# A nanobody against a DUF4440 protein

The target is a DUF4440 domain-containing protein from Actinomycetes, possibly one domain of a longer chain. Its binding site combines helices, strands and loops, with hydrophobic patches beside acidic side chains.

Target sequence: MSDPADIEQLNTLNTAFIEACRLGSWPGLRKLLSDWFRYVDGTTGQMWDMAEYIADLEAHPDPTLRIDQVIIHMAGDTAGVTARTSNRSGTHNRYLDVYAREPSGWRCVQACVWPTQA

Starting nanobody: QVQLQESGGGLEQPGGSLRLSCATSGVDISTNAVGWYRQAPGKQRELVATFRSGGTIKYADFVEGRFTISRDNAKNTVYLQMNGLRPEDTAVYYCHAAEGGSGHLVRPTYWGQGTQVTVSS

A model of the two together, with the target as the first chain:
């Protein structure tokens, strides 16, 4: 059984991550990403480094972004957090964020986002 | 509605040069990702060069400094200057635009019709 404290922390991190996407604001959230963080754009297959990801995030706030179907699966010191995303424009995606337990706490090491149908 | 129209393709000799243009409408190329992909027969479409929505430029490793992406925001046009052409650069080159992303939301993307680049062997 997954540690309830870890599940609660991962839920908190996921919520903070999504709020950063809504605001296009990264300063506080930077400590939640691993130094090894990479992003996969599921529409093009491109892998982005952290600087590229942050620049895109900051350029495109979406305050109408919402999530549902949040699922957290833990395996030891690794966790996957997935959810559906949608917005007022009718865009629909699913993401999978991989977290690893680092000495400084849980950190997101990889995010992958791909389009879905509603 | 986003419209992307490529031009400037053609037949060239190895070592030669071509300049591709992508005329855009319905997208703000100064703030959104706009760039170039290519597809050779039987292969998947692959990135060549793009402006990312934050203004940074990304080149594929195979470009090796031979191609330069640029844009003229007043003309809503994105360019790809291709120098040192090789036979393996033969492909259909597509202009690609995205409305940007929210980090966990990949917005719809758009493709042009493509322009053929052929480099003789």
């Amino acid at each position: 059984m997954s540690d309830p404290a870890d599940i609660e922390q991962l839920n908190t991190l996921n919520t903070a991550f999504i709020e950063a996407c809504r605001l296009g604001s990264w300063p506080g959230l930077r400590k939640l990403l691993s130094d090894w963080f990479r992003y996969v754009d599921g529409t093009t297959g491109q892998m982005w480094d952290m600087a590229e990801y942050i620049a895109d995030l900051e350029a495109h706030p979406d305050p109408t972004l919402r999530i549902d179907q949040v699922i957290i699966h833990m395996a030891g010191d690794t966790a996957g957090v997935t959810a559906r995303t949608s917005n007022r424009s009718g865009t629909h995606n699913r993401y999978l964020d991989v977290y690893a337990r680092e000495p400084s706490g849980w950190r997101c090491v990889q995010a992958c986002v791909w389009p879905t149908q509603a | 509605q986003v419209q992307l129209q490529e031009s400037g393709g053609g037949l060239e000799q190895p070592g030669g040069s071509l300049r591709l243009s992508c005329a855009t409408s319905g997208v703000d190329i100064s703030t959104n990702a706009v760039g170039w992909y290519r597809q050779a027969p039987g292969k998947q479409r692959e990135l060549v060069a793009t402006f990312r929505s934050g203004g940074t430029i990304k080149y594929a490793d195979f470009v090796e400094g031979r191609f330069t992406i640029s844009r003229d925001n007043a003309k809503n046009t994105v360019y790809l200057q291709m120098n040192g052409l090789r036979p393996e650069d033969t492909a259909v080159y597509y202009c690609h635009a995205a409305e940007g992303g929210s980090g966990h939301l990949v917005r719809p993307t758009y493709w042009g019709q493509g322009t053929q680049v052929t480099v003789s062997s």

Numbering is sequential along each chain, with no antibody scheme. Initially, the binder's CDR3 loop sets His104, Leu105 and Val106 against the target, while CDR2 meets target Trp48, Glu52 and Asp56. Every structure and binding judgment here comes from computation, not experiment.

## The middle of CDR3

Replacing binder Leu105 with Ser is predicted to be tolerated, and the starting design remains the current lead. Leucine's packing around target Leu65 and Thr85 gives way to hydrogen bonds with target Asp62, Asn87 and Thr91, perhaps an even trade.

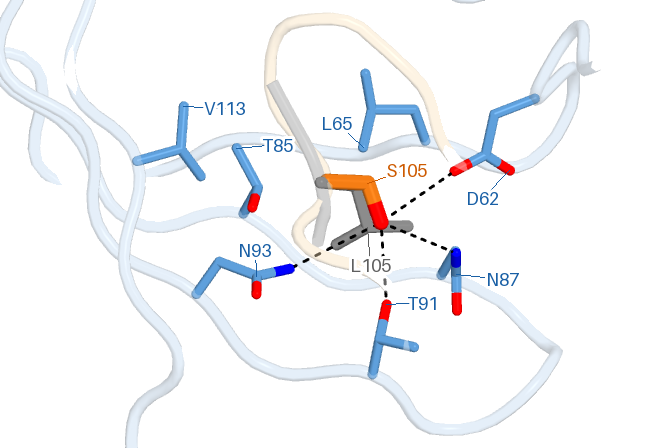
Leu105 to Ser near target Asp62, Asn87 and Thr91, with the old side chain gray, the new one orange and target residues blue. Dashes in these pictures mark polar contacts in a single prediction; a bond that most other predictions lack is treated as absent in the text.

Binder Gly100 to Thr, Ser102 to Asp and Gly103 to Glu together are predicted to destabilize the complex. No reliable pose emerges, though the added carboxylates might be repelled by target Asp56 and Asp62.

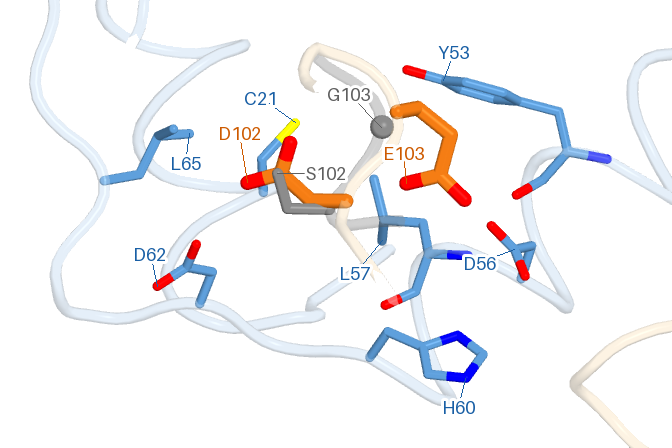
Gly103 to Glu and Ser102 to Asp, with target Tyr53, Asp56 and Asp62.

With Gly101 to Lys and Gly103 to Ser, the nanobody is a poorer predicted binder. Gly103 had a backbone hydrogen bond to target Tyr53, but the variant's placement is too uncertain to reveal what changes.

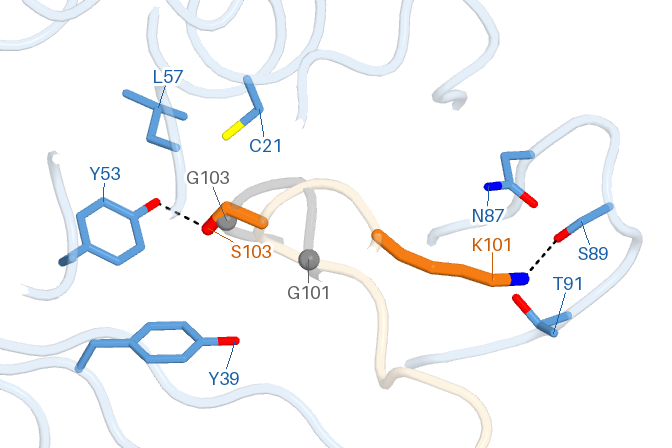
Gly103 to Ser and Gly101 to Lys, with target Tyr39, Tyr53 and Leu57.

Binder Leu105 to Glu with Val106 to Pro leaves predicted binding about level, so neither is kept. Glutamate hydrogen-bonds to target Asn87 but sits near the like charge of Asp62. Proline loses valine's backbone bond to target Asn93 while reaching Trp114 and Pro115, so gains may offset losses.

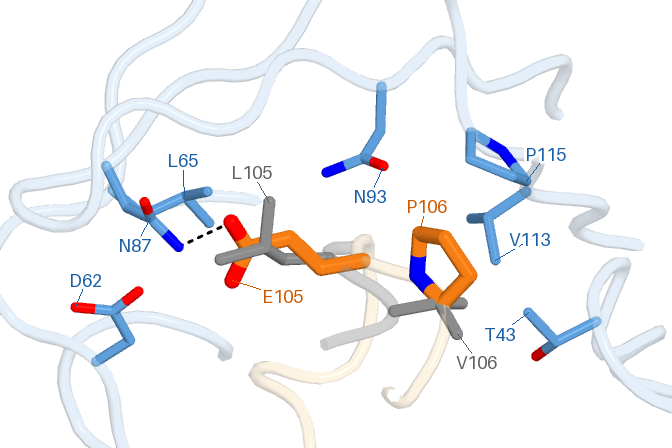
Leu105 to Glu and Val106 to Pro, with target Asp62, Asn87, Asn93 and Pro115.

Binder Gly101 to Thr plus Leu105 to Ile is predicted to stabilize the complex, and this variant becomes the current lead. Where glycine made little contact, threonine forms backbone hydrogen bonds to target Tyr39 and Asp56, and its side chain also bonds to Tyr39. Isoleucine retains much of leucine's packing. The new anchoring may explain the gain, although neither replacement is tested alone.

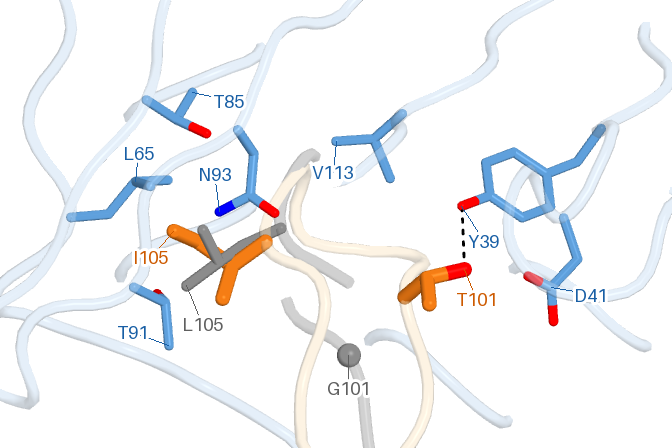
Leu105 to Ile and Gly101 to Thr, with target Tyr39, Asp41, Leu65 and Thr85.

Gly103 to Thr with Ile105 to Val is expected to give a weaker binder. Thr103 gains contacts with target Tyr39, Tyr53 and Leu57, but binder Thr101 loses its hydrogen bonds, and the shorter valine packs only against target Asn87. The new contacts apparently cannot repay those losses.

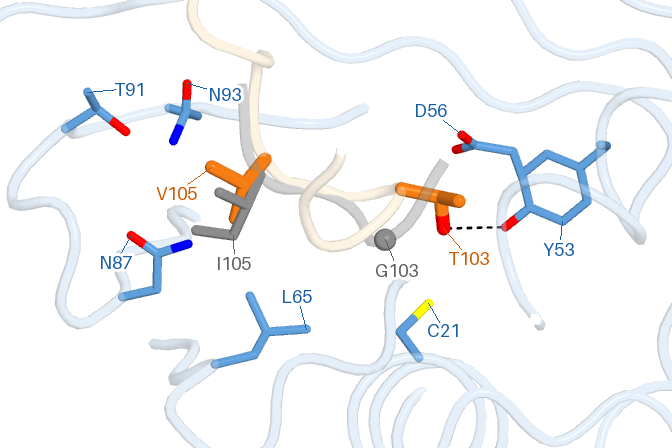
Ile105 to Val and Gly103 to Thr, with target Tyr53, Leu65 and Asn87.

## CDR2 and CDR3 around target Asp56

Binder Ser53 to Asn and Gly100 to Asn are predicted to be severely damaging as a pair. Serine had hydrogen-bonded to target Asp56, and glycine lay near Asp56 and His60. Larger side chains might crowd this helix, but there is no trustworthy pose to check.

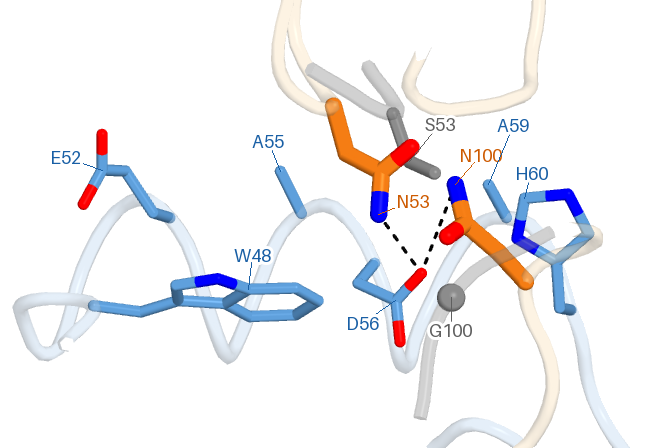
Ser53 to Asn and Gly100 to Asn, with target Ala55, Asp56 and His60.

Ser53 to Thr, Thr101 to Val and Val106 to Phe yield a better predicted binder, and all carry forward. Thr53 keeps the bond to target Asp56 and adds packing against Ala55. Val101 preserves the backbone bonds while trading a hydroxyl for packing against target Tyr39, Asp41 and Trp48, a plausible fit for this partly aromatic surface. Phe106 retains the backbone bond to target Asn93 but touches fewer residues than valine did. Individual contributions remain unresolved.

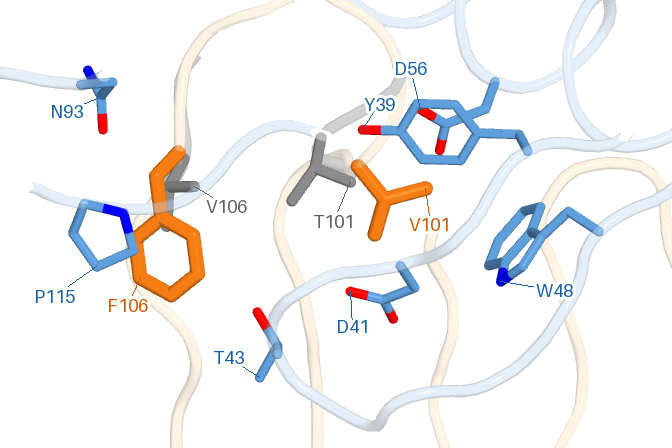
Val106 to Phe and Thr101 to Val, with target Tyr39, Trp48, Asn93 and Pro115.

## CDR3 between the helices and strands

Binder Gly103 to Tyr, alone, is predicted to destabilize the complex. Like glycine, the ring makes little contact. Meanwhile binder Ser102 loses its bond to the backbone of target Leu57, and binder His104 stops packing against target Asp97, suggesting that the bulk displaces its neighbors.

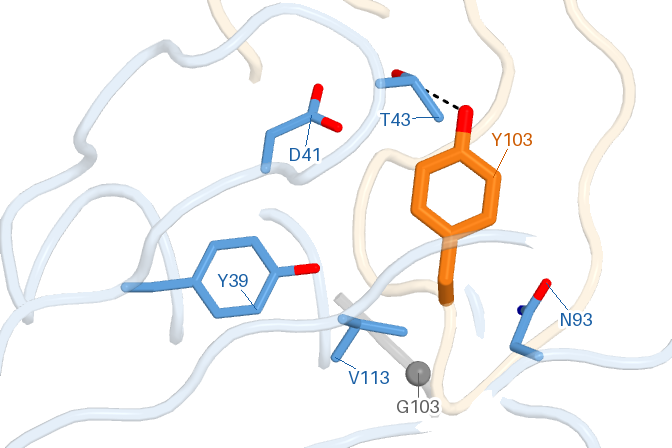
Gly103 to Tyr near target Tyr39 and Val113, with the old binder laid onto the new pose.

Binder His104 to Arg with Thr109 to Ser is predicted to be advantageous, and both enter the current lead. Arginine keeps histidine's packing against target Phe17, Ile18, Cys21 and Tyr95, and turns its hydrogen bond with target Asp97 into a salt bridge. A long chain with a positive tip suits a hydrophobic pocket containing an acid. Ser109 touches target Thr43 as threonine did, so arginine is the likelier, though unproven, cause.

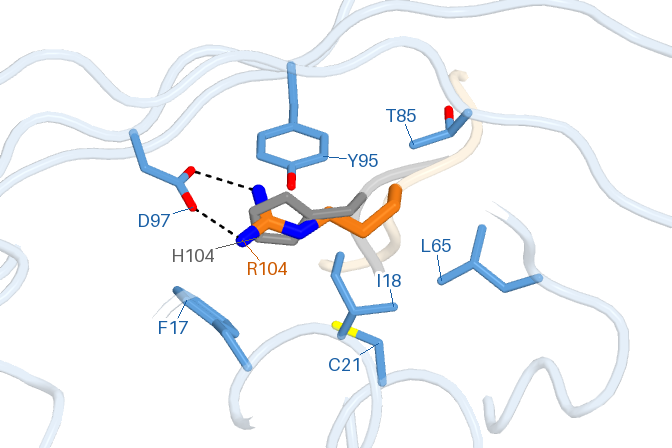
His104 to Arg, with target Phe17, Ile18, Tyr95 and Asp97.

Ser102 to Gln with Arg107 to Leu is expected to make a far weaker binder, and no dependable pose results. In the current lead, Ser102 nestles against target Tyr53, Asp56 and Leu57 and hydrogen-bonds to them, while Arg107 only grazes the target. Glutamine may be too long for serine's niche.

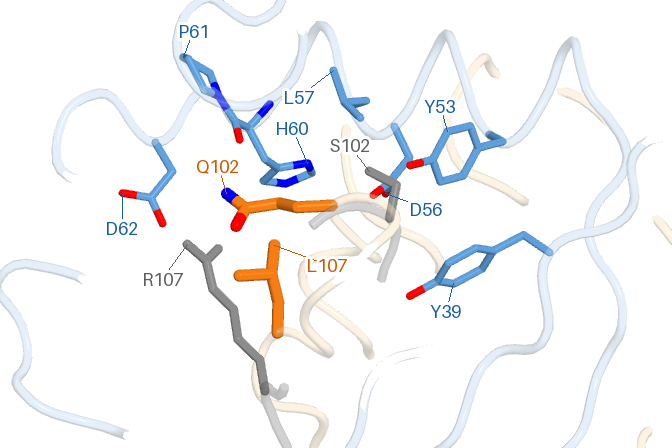
Ser102 to Gln and Arg107 to Leu near target Tyr53, Asp56 and Leu57, with the variant laid onto the earlier pose.

Combining binder Thr53 to Ile, Ser102 to Asp and Arg107 to Tyr is predicted to destabilize the complex greatly. This removes two hydroxyls that bonded to target Asp56 and puts a negative charge nearby. Without a credible pose, that explanation stays tentative.

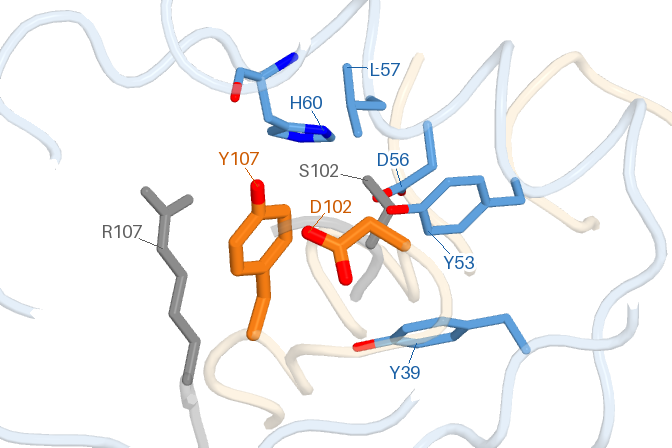
Ser102 to Asp and Arg107 to Tyr near target Asp56 and His60, with the variant laid onto the earlier pose.

Val101 to Ile, Ile105 to Leu and Phe106 to Ile produce a poorer predicted binder. The backbone bonds and most packing survive, so local contacts explain little. Elsewhere, binder Lys58 loses a salt bridge to target Glu52, and binder Ser109 leaves target Thr43.

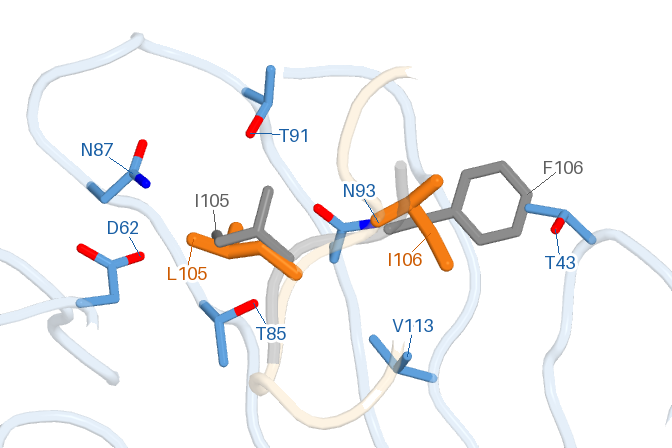
Ile105 to Leu and Phe106 to Ile, with target Thr43, Thr85, Asn87 and Asn93.

Binder Gly103 to Ala, alone, is predicted to stabilize the complex and joins the current lead. Alanine hardly touches the target, and although binder Val101 regains packing against target Tyr39, other contacts lapse. A methyl group may steady the loop without the disturbance seen in the threonine and tyrosine variants.

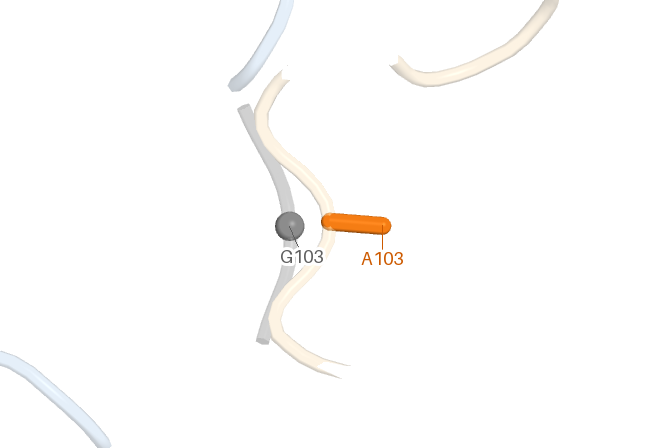
Gly103 to Ala, with no target residue close enough to be drawn.

## The helix face from target Glu52 to His60

Binder Thr56 to Ile and Ser102 to Ala are predicted to be tolerated, with no clear gain, and are not retained. Ile56 rests against target Glu52 as threonine did. Alanine loses serine's side-chain hydrogen bonds but keeps its packing and backbone bond to target Asp56, suggesting that small size matters more here than the hydroxyl.

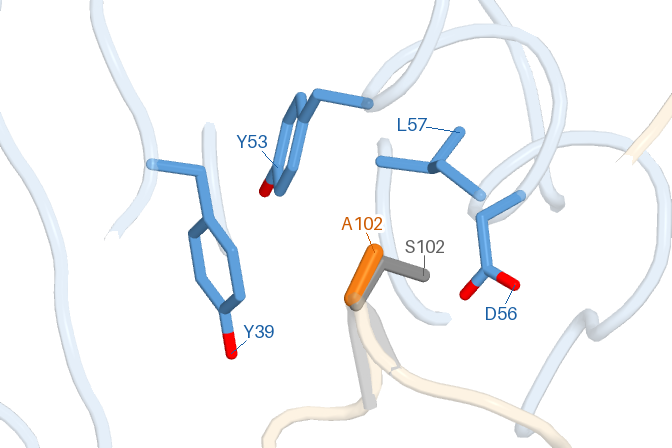
Ser102 to Ala, with target Tyr53, Asp56 and Leu57.

Glu99 to Asp with Val101 to Pro gives a much poorer predicted binder. Either acid only brushes target His60. Proline still packs against target Tyr39 and Trp48, but valine's backbone bonds to Tyr39 and Asp56 disappear, plausibly because proline has no amide hydrogen and restricts the loop's shape.

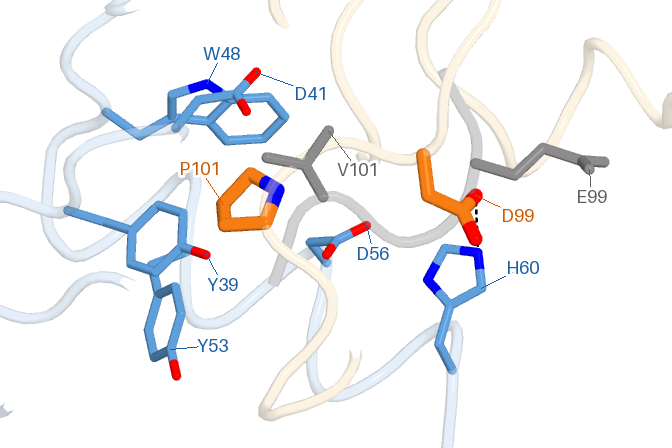
Val101 to Pro and Glu99 to Asp, with target Tyr39, Trp48, Asp56 and His60.

Binder Thr31 to Tyr with Val101 to Pro is predicted to be very damaging. Position 31 stays peripheral, while proline loses both valine's packing and its backbone bonds. Since both Pro101 variants fare so poorly, proline is the likely cause.

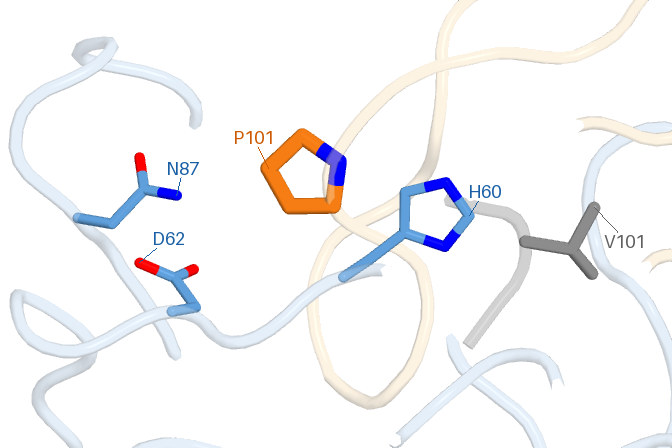
Val101 to Pro near target His60, Asp62 and Asn87, with the old binder laid onto the new pose.

## The whole interface

The best design overall carries Thr53, Val101, Ala103, Arg104, Ile105, Phe106 and Ser109. It is a far better predicted binder than the start, with a confidently modelled interface.

Final nanobody: QVQLQESGGGLEQPGGSLRLSCATSGVDISTNAVGWYRQAPGKQRELVATFRTGGTIKYADFVEGRFTISRDNAKNTVYLQMNGLRPEDTAVYYCHAAEGVSARIFRPSYWGQGTQVTVSS

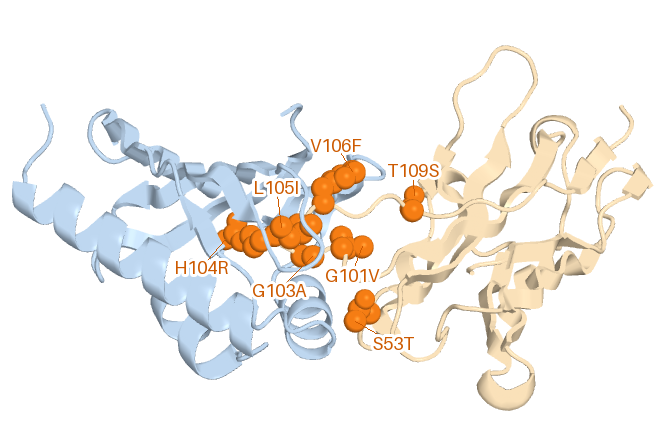
The final complex, with the target pale blue, the binder pale orange and side chains that differ from the start as orange spheres.

The predictions favor an interface carried by CDR3. Binder position 101 suits valine, packing against target Tyr39 and Trp48 with its backbone bonded to Tyr39 and Asp56. Position 102 suits serine or alanine, and 103 alanine. At 104, arginine spans the hydrophobic pocket to target Asp97. Ile105 and Phe106 cover the strands and adjoining loops, although 105 also tolerates polar side chains. In CDR2, position 53 suits a small hydroxyl-bearing residue facing target Asp56.

The predictions argue against proline at binder position 101 and bulk at 103. Less certainly, since these appear only in combinations, they disfavor larger side chains at 53, 100 and 102, and added negative charge near target Asp56.